# Substitutions in a minibinder against a Paracoccus monooxygenase

Our target is the antibiotic biosynthesis monooxygenase from Paracoccus.

Target sequence: MLPSFMLQGIPVSRDTGMPITVFRSRVHEETRQAYVETGKKMAEIGSRMPGFVLIKTFRADDGEQVTIVEFTSDEHQQAWANHPEHLEARKHGRETWFDEYDISVCEVIRRDKKP

Starting binder: NEPRLLAVQRLTFTVQDDGRERTVILTHYRYIDENGRRMQAFRLRDADDPSDDLIFVARKDGNGPFFFF

Folding the sequences together gives this model.
């Protein structure tokens, strides 16, 4: 049940339950170019994985980055997470690219779209 | 019984898409749900397209794959 403080208007809910990951981070600036280059490669590979829905990356003026990735099922999300090139990038990133990060593994509970 | 809001963070992004500027808003909520559990939720919306509005809730155990892309 969604708390009322999240709702503005009367939304129509559909296409729910899909896994979506929110990655908030601050990149260590000396590694930013390597992170960006690897991220482009990973987005290309990920976009061709079964069940891919979306990847969105945003950068705030203060340097915070947010990446949001959605797949149609947990099985497809796990296949992406376990892709050999992605596993290597994840290990390297945990060790080098980020001054801080926060990862939330979520599921979609509401999607408002006009018919 | 009633959900109780603990914290709200709002992140606003200016995004360039095909020469057009769009404002995207991500709101990160931390709250106590009706069962007394600590929860996190997010709302992602395009301020320039009201039909693009997505709400998602962090899984209660937090388990799942961690990735940056």

Every structure and every effect on binding here comes from computer prediction, with no laboratory measurement behind it.

## Leu11→Arg

Our first mutant, Leu11→Arg, comes out behind the starting design in the prediction. Leu11, on the binder's first strand, only grazes the target's Arg24, Glu64 and Val66. Arginine forms salt bridges with the target's Asp62 and Glu64, but also approaches its Arg24 and Arg26. On a patch of mixed charge, repulsion may offset attraction. We keep the starting design as our parent, the best so far.

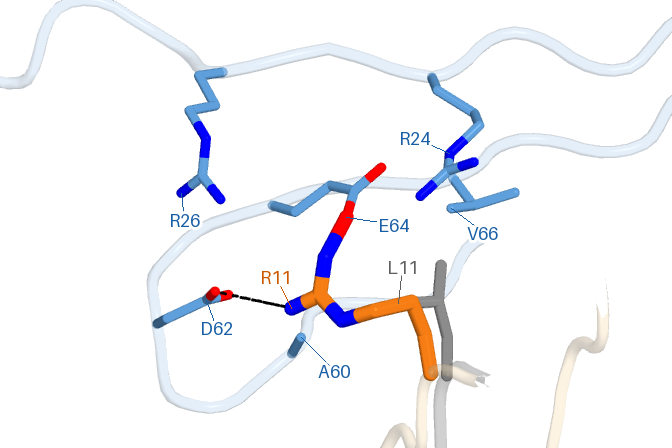
Leu11→Arg near the target's Arg24, Arg26, Asp62 and Glu64, with the old side chain gray, the new one orange and target residues blue. These views use one predicted model apiece and draw its polar contacts as dashes; the description keeps to bonds found in a majority of the models.

## Leu26→Met/Phe68→Leu

With Leu26→Met/Phe68→Leu, the design falls far behind, and the prediction cannot place it reliably. In the parent, Leu26 on the second strand touches the target's Val66, while Phe68 in the tail nestles among the target's Phe23, Phe98, Tyr101 and Ile103. Leucine may fill that hydrophobic pocket poorly, but we cannot separate the two substitutions.

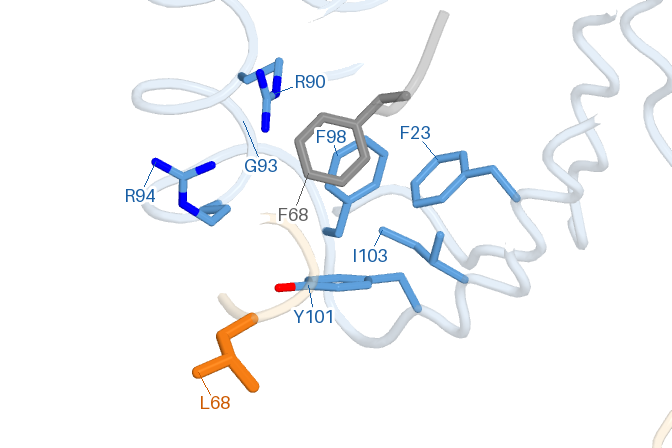
Phe68→Leu, laid onto the parent's pose, near the target's Phe23, Phe98, Tyr101 and Ile103.

## Leu54→Phe

Leu54→Phe, on the fourth strand, comes out behind. Leucine rests against the target's Val108 and Arg111; the ring keeps Arg111 but trades Val108 for Lys113. The binder's Leu44 also loses the target's Ile68. The extra bulk may be hard to accommodate here.

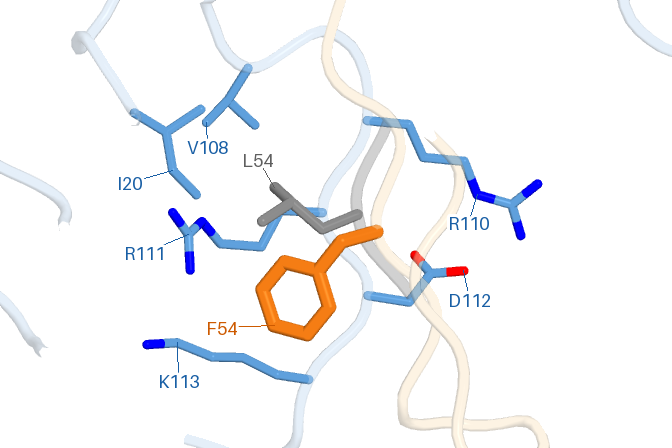
Leu54→Phe beside the target's Val108, Arg111 and Lys113.

## Val15→Arg

The prediction puts Val15→Arg level with the parent. Valine, on the first strand, touches the target's Phe58, whereas arginine finds no lasting partner. The binder's Arg10 gains a salt bridge to the target's Asp61, but its Phe13 loses the target's Arg59, Ala60 and Val66. Gains and losses may cancel, and the parent stays.

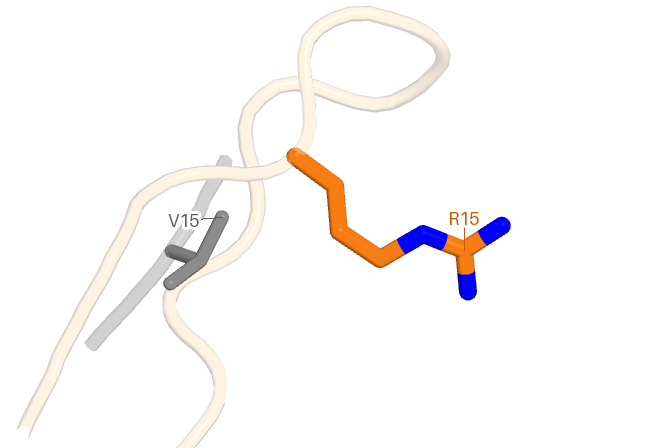
Val15→Arg, with the old binder laid onto the new pose and no target residue near enough to draw.

## Leu11→Gln

Leu11→Gln lands behind the parent. Glutamine replaces leucine's glancing contacts with hydrogen bonds to the target's Arg24 and Glu64. It is neutral, so repulsion cannot be the whole story at this position. Perhaps polar contacts here barely repay the cost of shedding water.

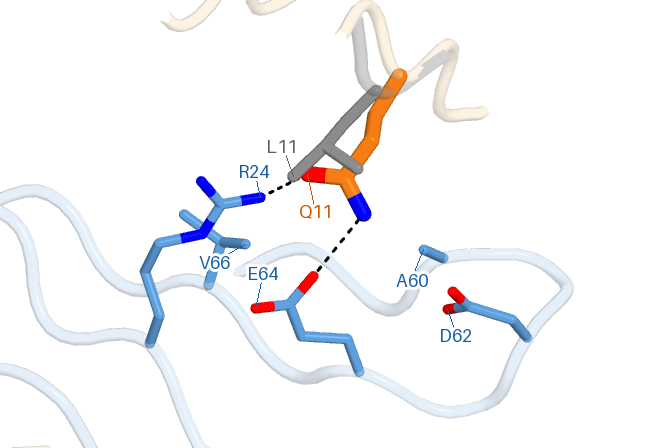
Leu11→Gln near the target's Arg24, Glu64 and Val66.

## Leu54→Ser

Leu54→Ser finishes even in the prediction. Serine gives up leucine's packing and just brushes the target's Arg110 through Asp112. Meanwhile the binder's Phe56 picks up the target's Val108, and its Asp53 pairs with the target's Arg110. The neighbors seem to compensate for a small residue, though the parent remains unchanged.

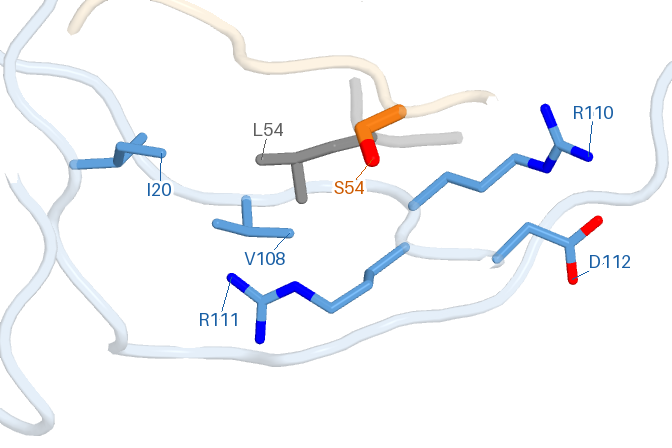
Leu54→Ser beside the target's Val108, Arg110, Arg111 and Asp112.

## Tyr31→Phe/Arg59→Met

Tyr31→Phe/Arg59→Met comes out far behind, with no dependable predicted arrangement. The parent's Tyr31 lies against the target's Pro3, Phe5 and Met6. Its Arg59, just past the fourth strand, forms a salt bridge with the target's Asp74 and backbone hydrogen bonding with Val105. Methionine cannot make that salt bridge, a plausible cost, although losing the tyrosine hydroxyl could also matter.

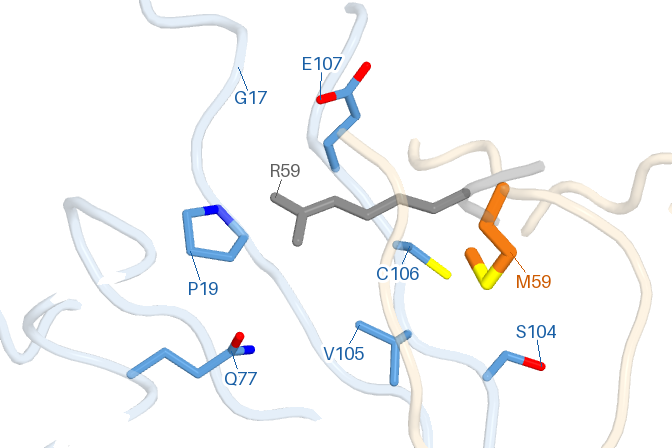
Arg59→Met, laid onto the parent's pose, near the target's Gly17, Val105 and Glu107.

## Val15→Arg/Leu54→Ser

Together, Val15→Arg/Leu54→Ser come out ahead in the prediction, although each alone was level. Arg15 now lies against the target's Lys56 as well as valine's old partner, Phe58. Ser54 again makes only light contact. The binder's Thr14 gains backbone pairing with the target's Arg59, and its Phe13 reaches the target's Glu64 and Gln65. A better seated first strand may explain the gain, though why it takes both substitutions is unclear. This mutant becomes the parent.

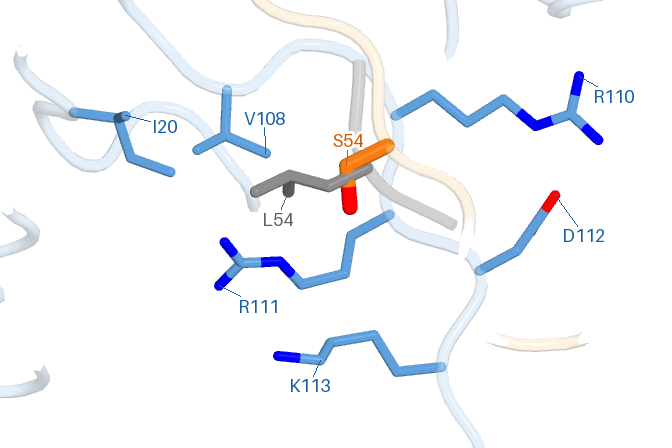
Leu54→Ser in the double mutant, beside the target's Arg110, Arg111, Asp112 and Lys113.

## Phe56→Arg/Val57→Ile

Phe56→Arg/Val57→Ile drops far behind the new parent. On the fourth strand, Phe56 covers the target's Ile20, Val22, Cys106 and Val108; arginine retains only Ile20. Ile57 still touches the target's Ile109 but lacks valine's backbone pairing with Glu107. A charge on this greasy patch is a likely problem, though neither substitution is tried alone.

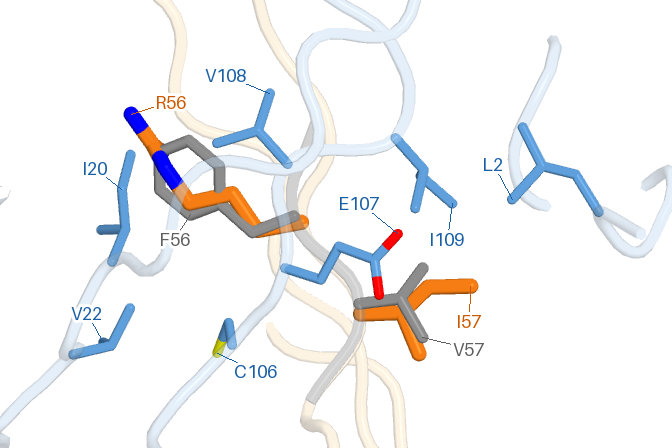
Phe56→Arg/Val57→Ile against the target's Ile20, Val22, Cys106, Glu107, Val108 and Ile109.

## Phe13→Trp

Phe13→Trp also ends up far behind. Phenylalanine fits against the target's Phe58 through Ala60 and Glu64 through Val66, while tryptophan merely skims Arg59 and Ala60. The binder's Thr14 loses a hydrogen bond, and its Arg15 loses its packing. The larger ring apparently does not fit and unsettles its neighbors.

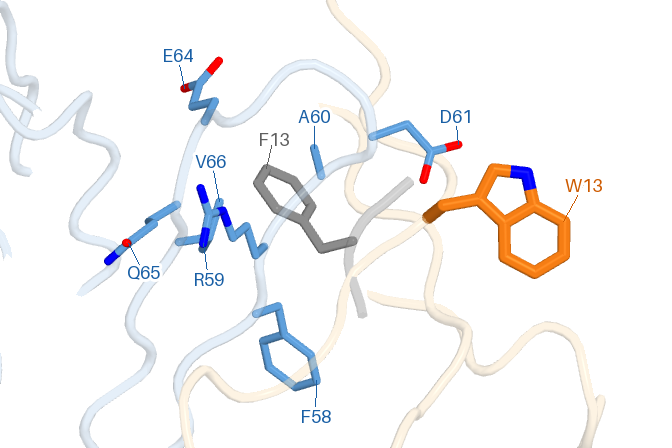
Phe13→Trp near the target's Phe58, Arg59, Ala60, Glu64 and Val66.

## Ile32→Trp

The prediction leaves Ile32→Trp, on the second strand, far behind. Neither side chain holds a contact with the target, yet the binder shifts and its Phe13 loses the target's Arg59, Ala60 and Glu64. Local contacts do not explain this; the bulky ring may disturb the binder's own fold.

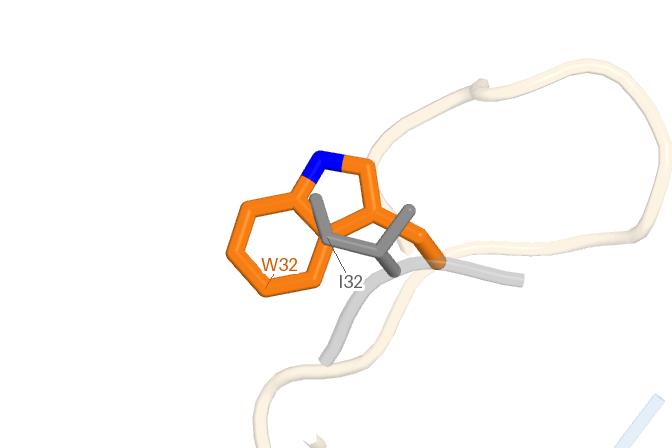
Ile32→Trp, with no target residue near enough to draw.

## Ala41→Ile

Ala41→Ile, on the third strand, comes out neither ahead nor behind. Alanine has no stable contact in this parent, while isoleucine reaches the target's Leu2, Pro3 and Met6. Extra hydrophobic contact at this end of the target brings no predicted benefit, so alanine stays.

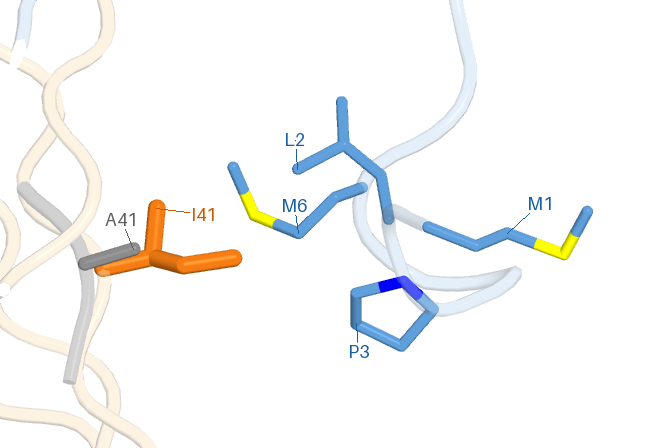
Ala41→Ile beside the target's Leu2, Pro3 and Met6.

## Asp17→Glu

Asp17→Glu moves ahead in the prediction. Aspartate, on the first strand, has no regular partner, but glutamate forms a salt bridge with the target's Lys56. One more methylene presumably brings the same charge within reach. Elsewhere, the binder's Asp53 pairs with the target's Arg110, and its Phe69 gains the target's Tyr35. We carry Glu17 forward, alongside Arg15 and Ser54.

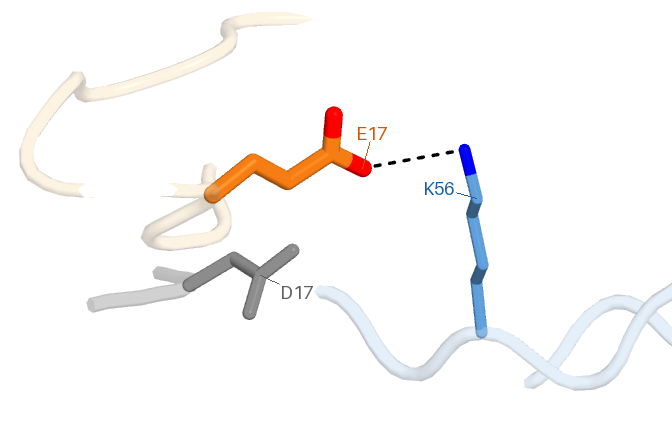
Asp17→Glu with the target's Lys56, the old binder laid onto the new pose.

## Val24→Met

Val24→Met comes out far behind this parent. Both side chains touch the target's Phe58, so the local contact does not account for it. In the tail, the binder's Phe67 loses the target's Ile103, and its Phe69 loses Tyr35 and Gly39. Branched valine suits a strand and may support the binder's shape better than flexible methionine.

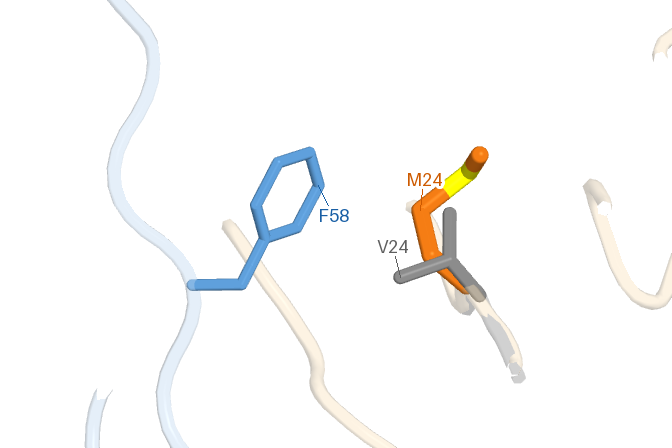
Val24→Met against the target's Phe58.

## Leu11→Lys/Arg15→Leu

For Leu11→Lys/Arg15→Leu, the prediction is a tie. Like arginine earlier, Lys11 pairs with the target's Asp62 and Glu64 while nearing Arg24 and Arg26. Leu15 preserves the packing against the target's Lys56 and Phe58 but lacks Arg15's hydrogen bond to the Thr57 backbone. Position 15 may not need a charge, though the substitutions could mask each other. We keep the parent.

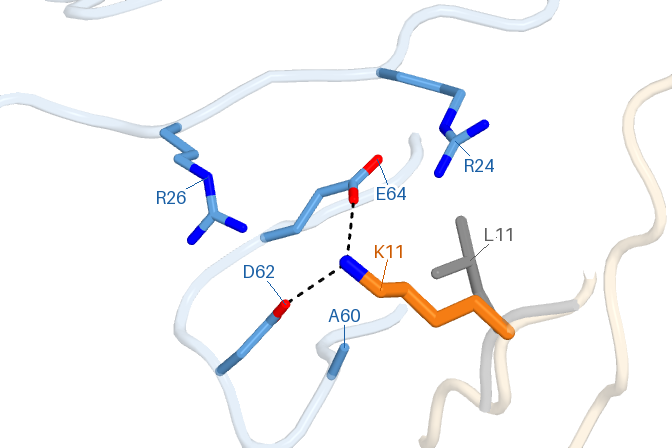
Leu11→Lys near the target's Arg24, Arg26, Asp62 and Glu64.

## Phe67→Leu

Phe67→Leu holds level with the parent. By now the tail has rearranged, and Phe67 occupies the pocket that Phe68 first filled, among the target's Phe23, Phe98, Tyr101 and Ile103. Leucine loses this packing but keeps a backbone hydrogen bond to the target's Arg90, which the binder's Phe69 now touches too. The contacts do not fully explain this tolerance, and it cautions us against blaming Phe68→Leu alone for the earlier setback. Phenylalanine stays.

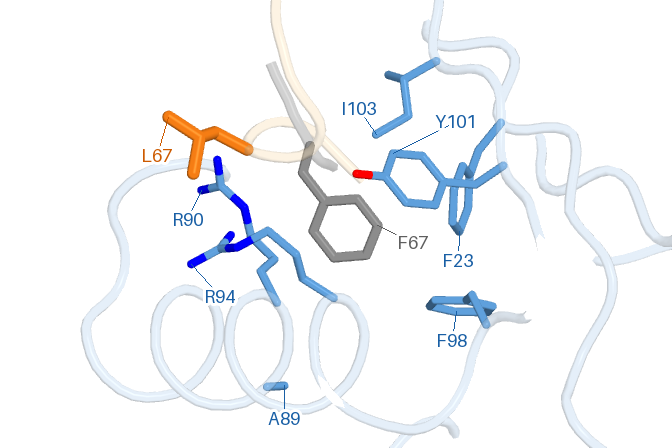
Phe67→Leu near the target's Phe23, Arg90, Phe98, Tyr101 and Ile103.

## Gln9→Trp/Phe67→Asp

Gln9→Trp/Phe67→Asp trails far behind in the prediction. On the first strand, Gln9 hydrogen-bonds to the target's Arg24; tryptophan leans on that arginine and bonds to Glu64 instead. Asp67 scarcely reaches the target's Arg90 and Ile103. The binder shifts, and its Phe13 loses packing. Either the added bulk or a charge facing a hydrophobic pocket could be responsible.

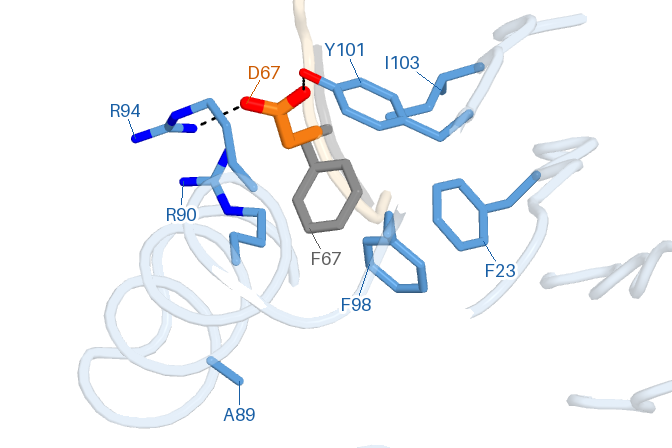
Phe67→Asp near the target's Phe23, Arg90, Phe98 and Ile103.

## Gln40→Trp/Leu44→Ile

The third-strand mutant Gln40→Trp/Leu44→Ile comes out far behind. Gln40 grazes the target's Asp102 and Ser104, and Leu44 rests on its Ile68; neither replacement maintains a contact. The binder's Gln9 also loses the target's Arg24, and its Phe13 loses Arg59 and Ala60. Side-chain shape seems to matter on this strand, but we cannot divide the blame.

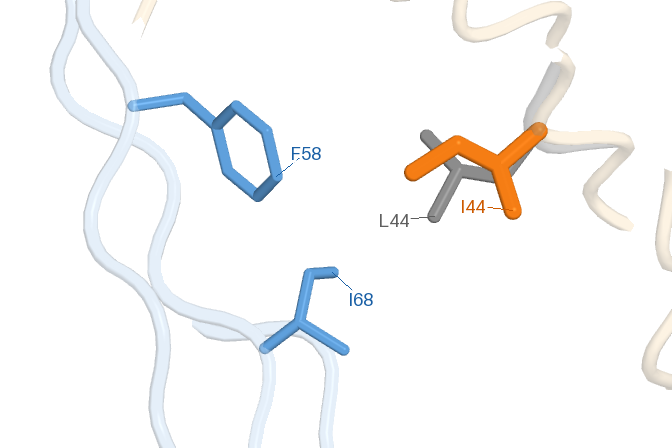
Leu44→Ile near the target's Phe58 and Ile68.

## Phe42→Val

Phe42→Val puts the design far behind in the prediction. The ring, also on the third strand, spans the target's Val22, Ser104 and Cys106, while valine reaches only Val22. Being hydrophobic is apparently not enough: this position also seems to need the size to cover the target's sheet.

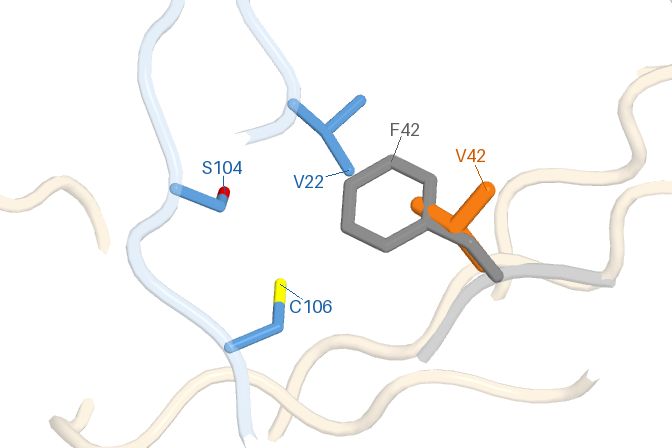
Phe42→Val against the target's Val22, Ser104 and Cys106.

## What the predictions favor

The best design carries Val15→Arg/Asp17→Glu/Leu54→Ser. It comes out far ahead of the start in the prediction, with a confidently modelled interface.

Final binder: NEPRLLAVQRLTFTRQEDGRERTVILTHYRYIDENGRRMQAFRLRDADDPSDDSIFVARKDGNGPFFFF

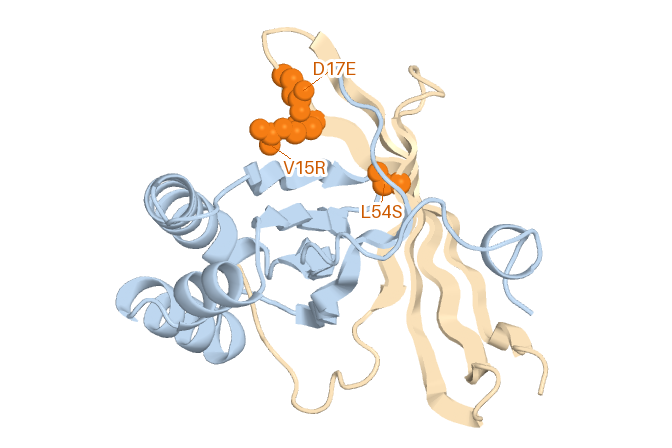
The final complex, with the target pale blue, the binder pale orange and the substituted side chains as orange spheres.

The predictions favor a binder that pairs its backbone with the target's strands in two places: binder Thr14 with target Arg59, and binder Ile55, Val57 and Arg59 along the target's Val105 to Arg110.

They also favor closely fitted hydrophobic side chains. Keep phenylalanine at binder position 13 beside the target's Phe58 and Val66, and at 42 and 56 over its Val22 and Cys106. Keep valine at 24 and, less certainly, leucine at 44. In the tail, the binder's Phe67 and Phe69 occupy hydrophobic sites around the target's Phe23 and Trp97, although leucine is tolerated at 67.

Charges fit where they reach a partner: binder Glu17 with target Lys56, Asp53 with Arg110, and Arg59 with Asp74 and Glu107. Arginine at binder position 15 and a small serine at 54 help as a pair.

The predictions argue against extra bulk at binder positions 13, 24, 32 and 54, and against shrinking 42. Charges at 56 and 67 look risky, though that evidence comes only from double mutants. At 11, every polar replacement adds contacts and none comes out ahead, so a new hydrogen bond or salt bridge is not in itself a gain in predicted binding.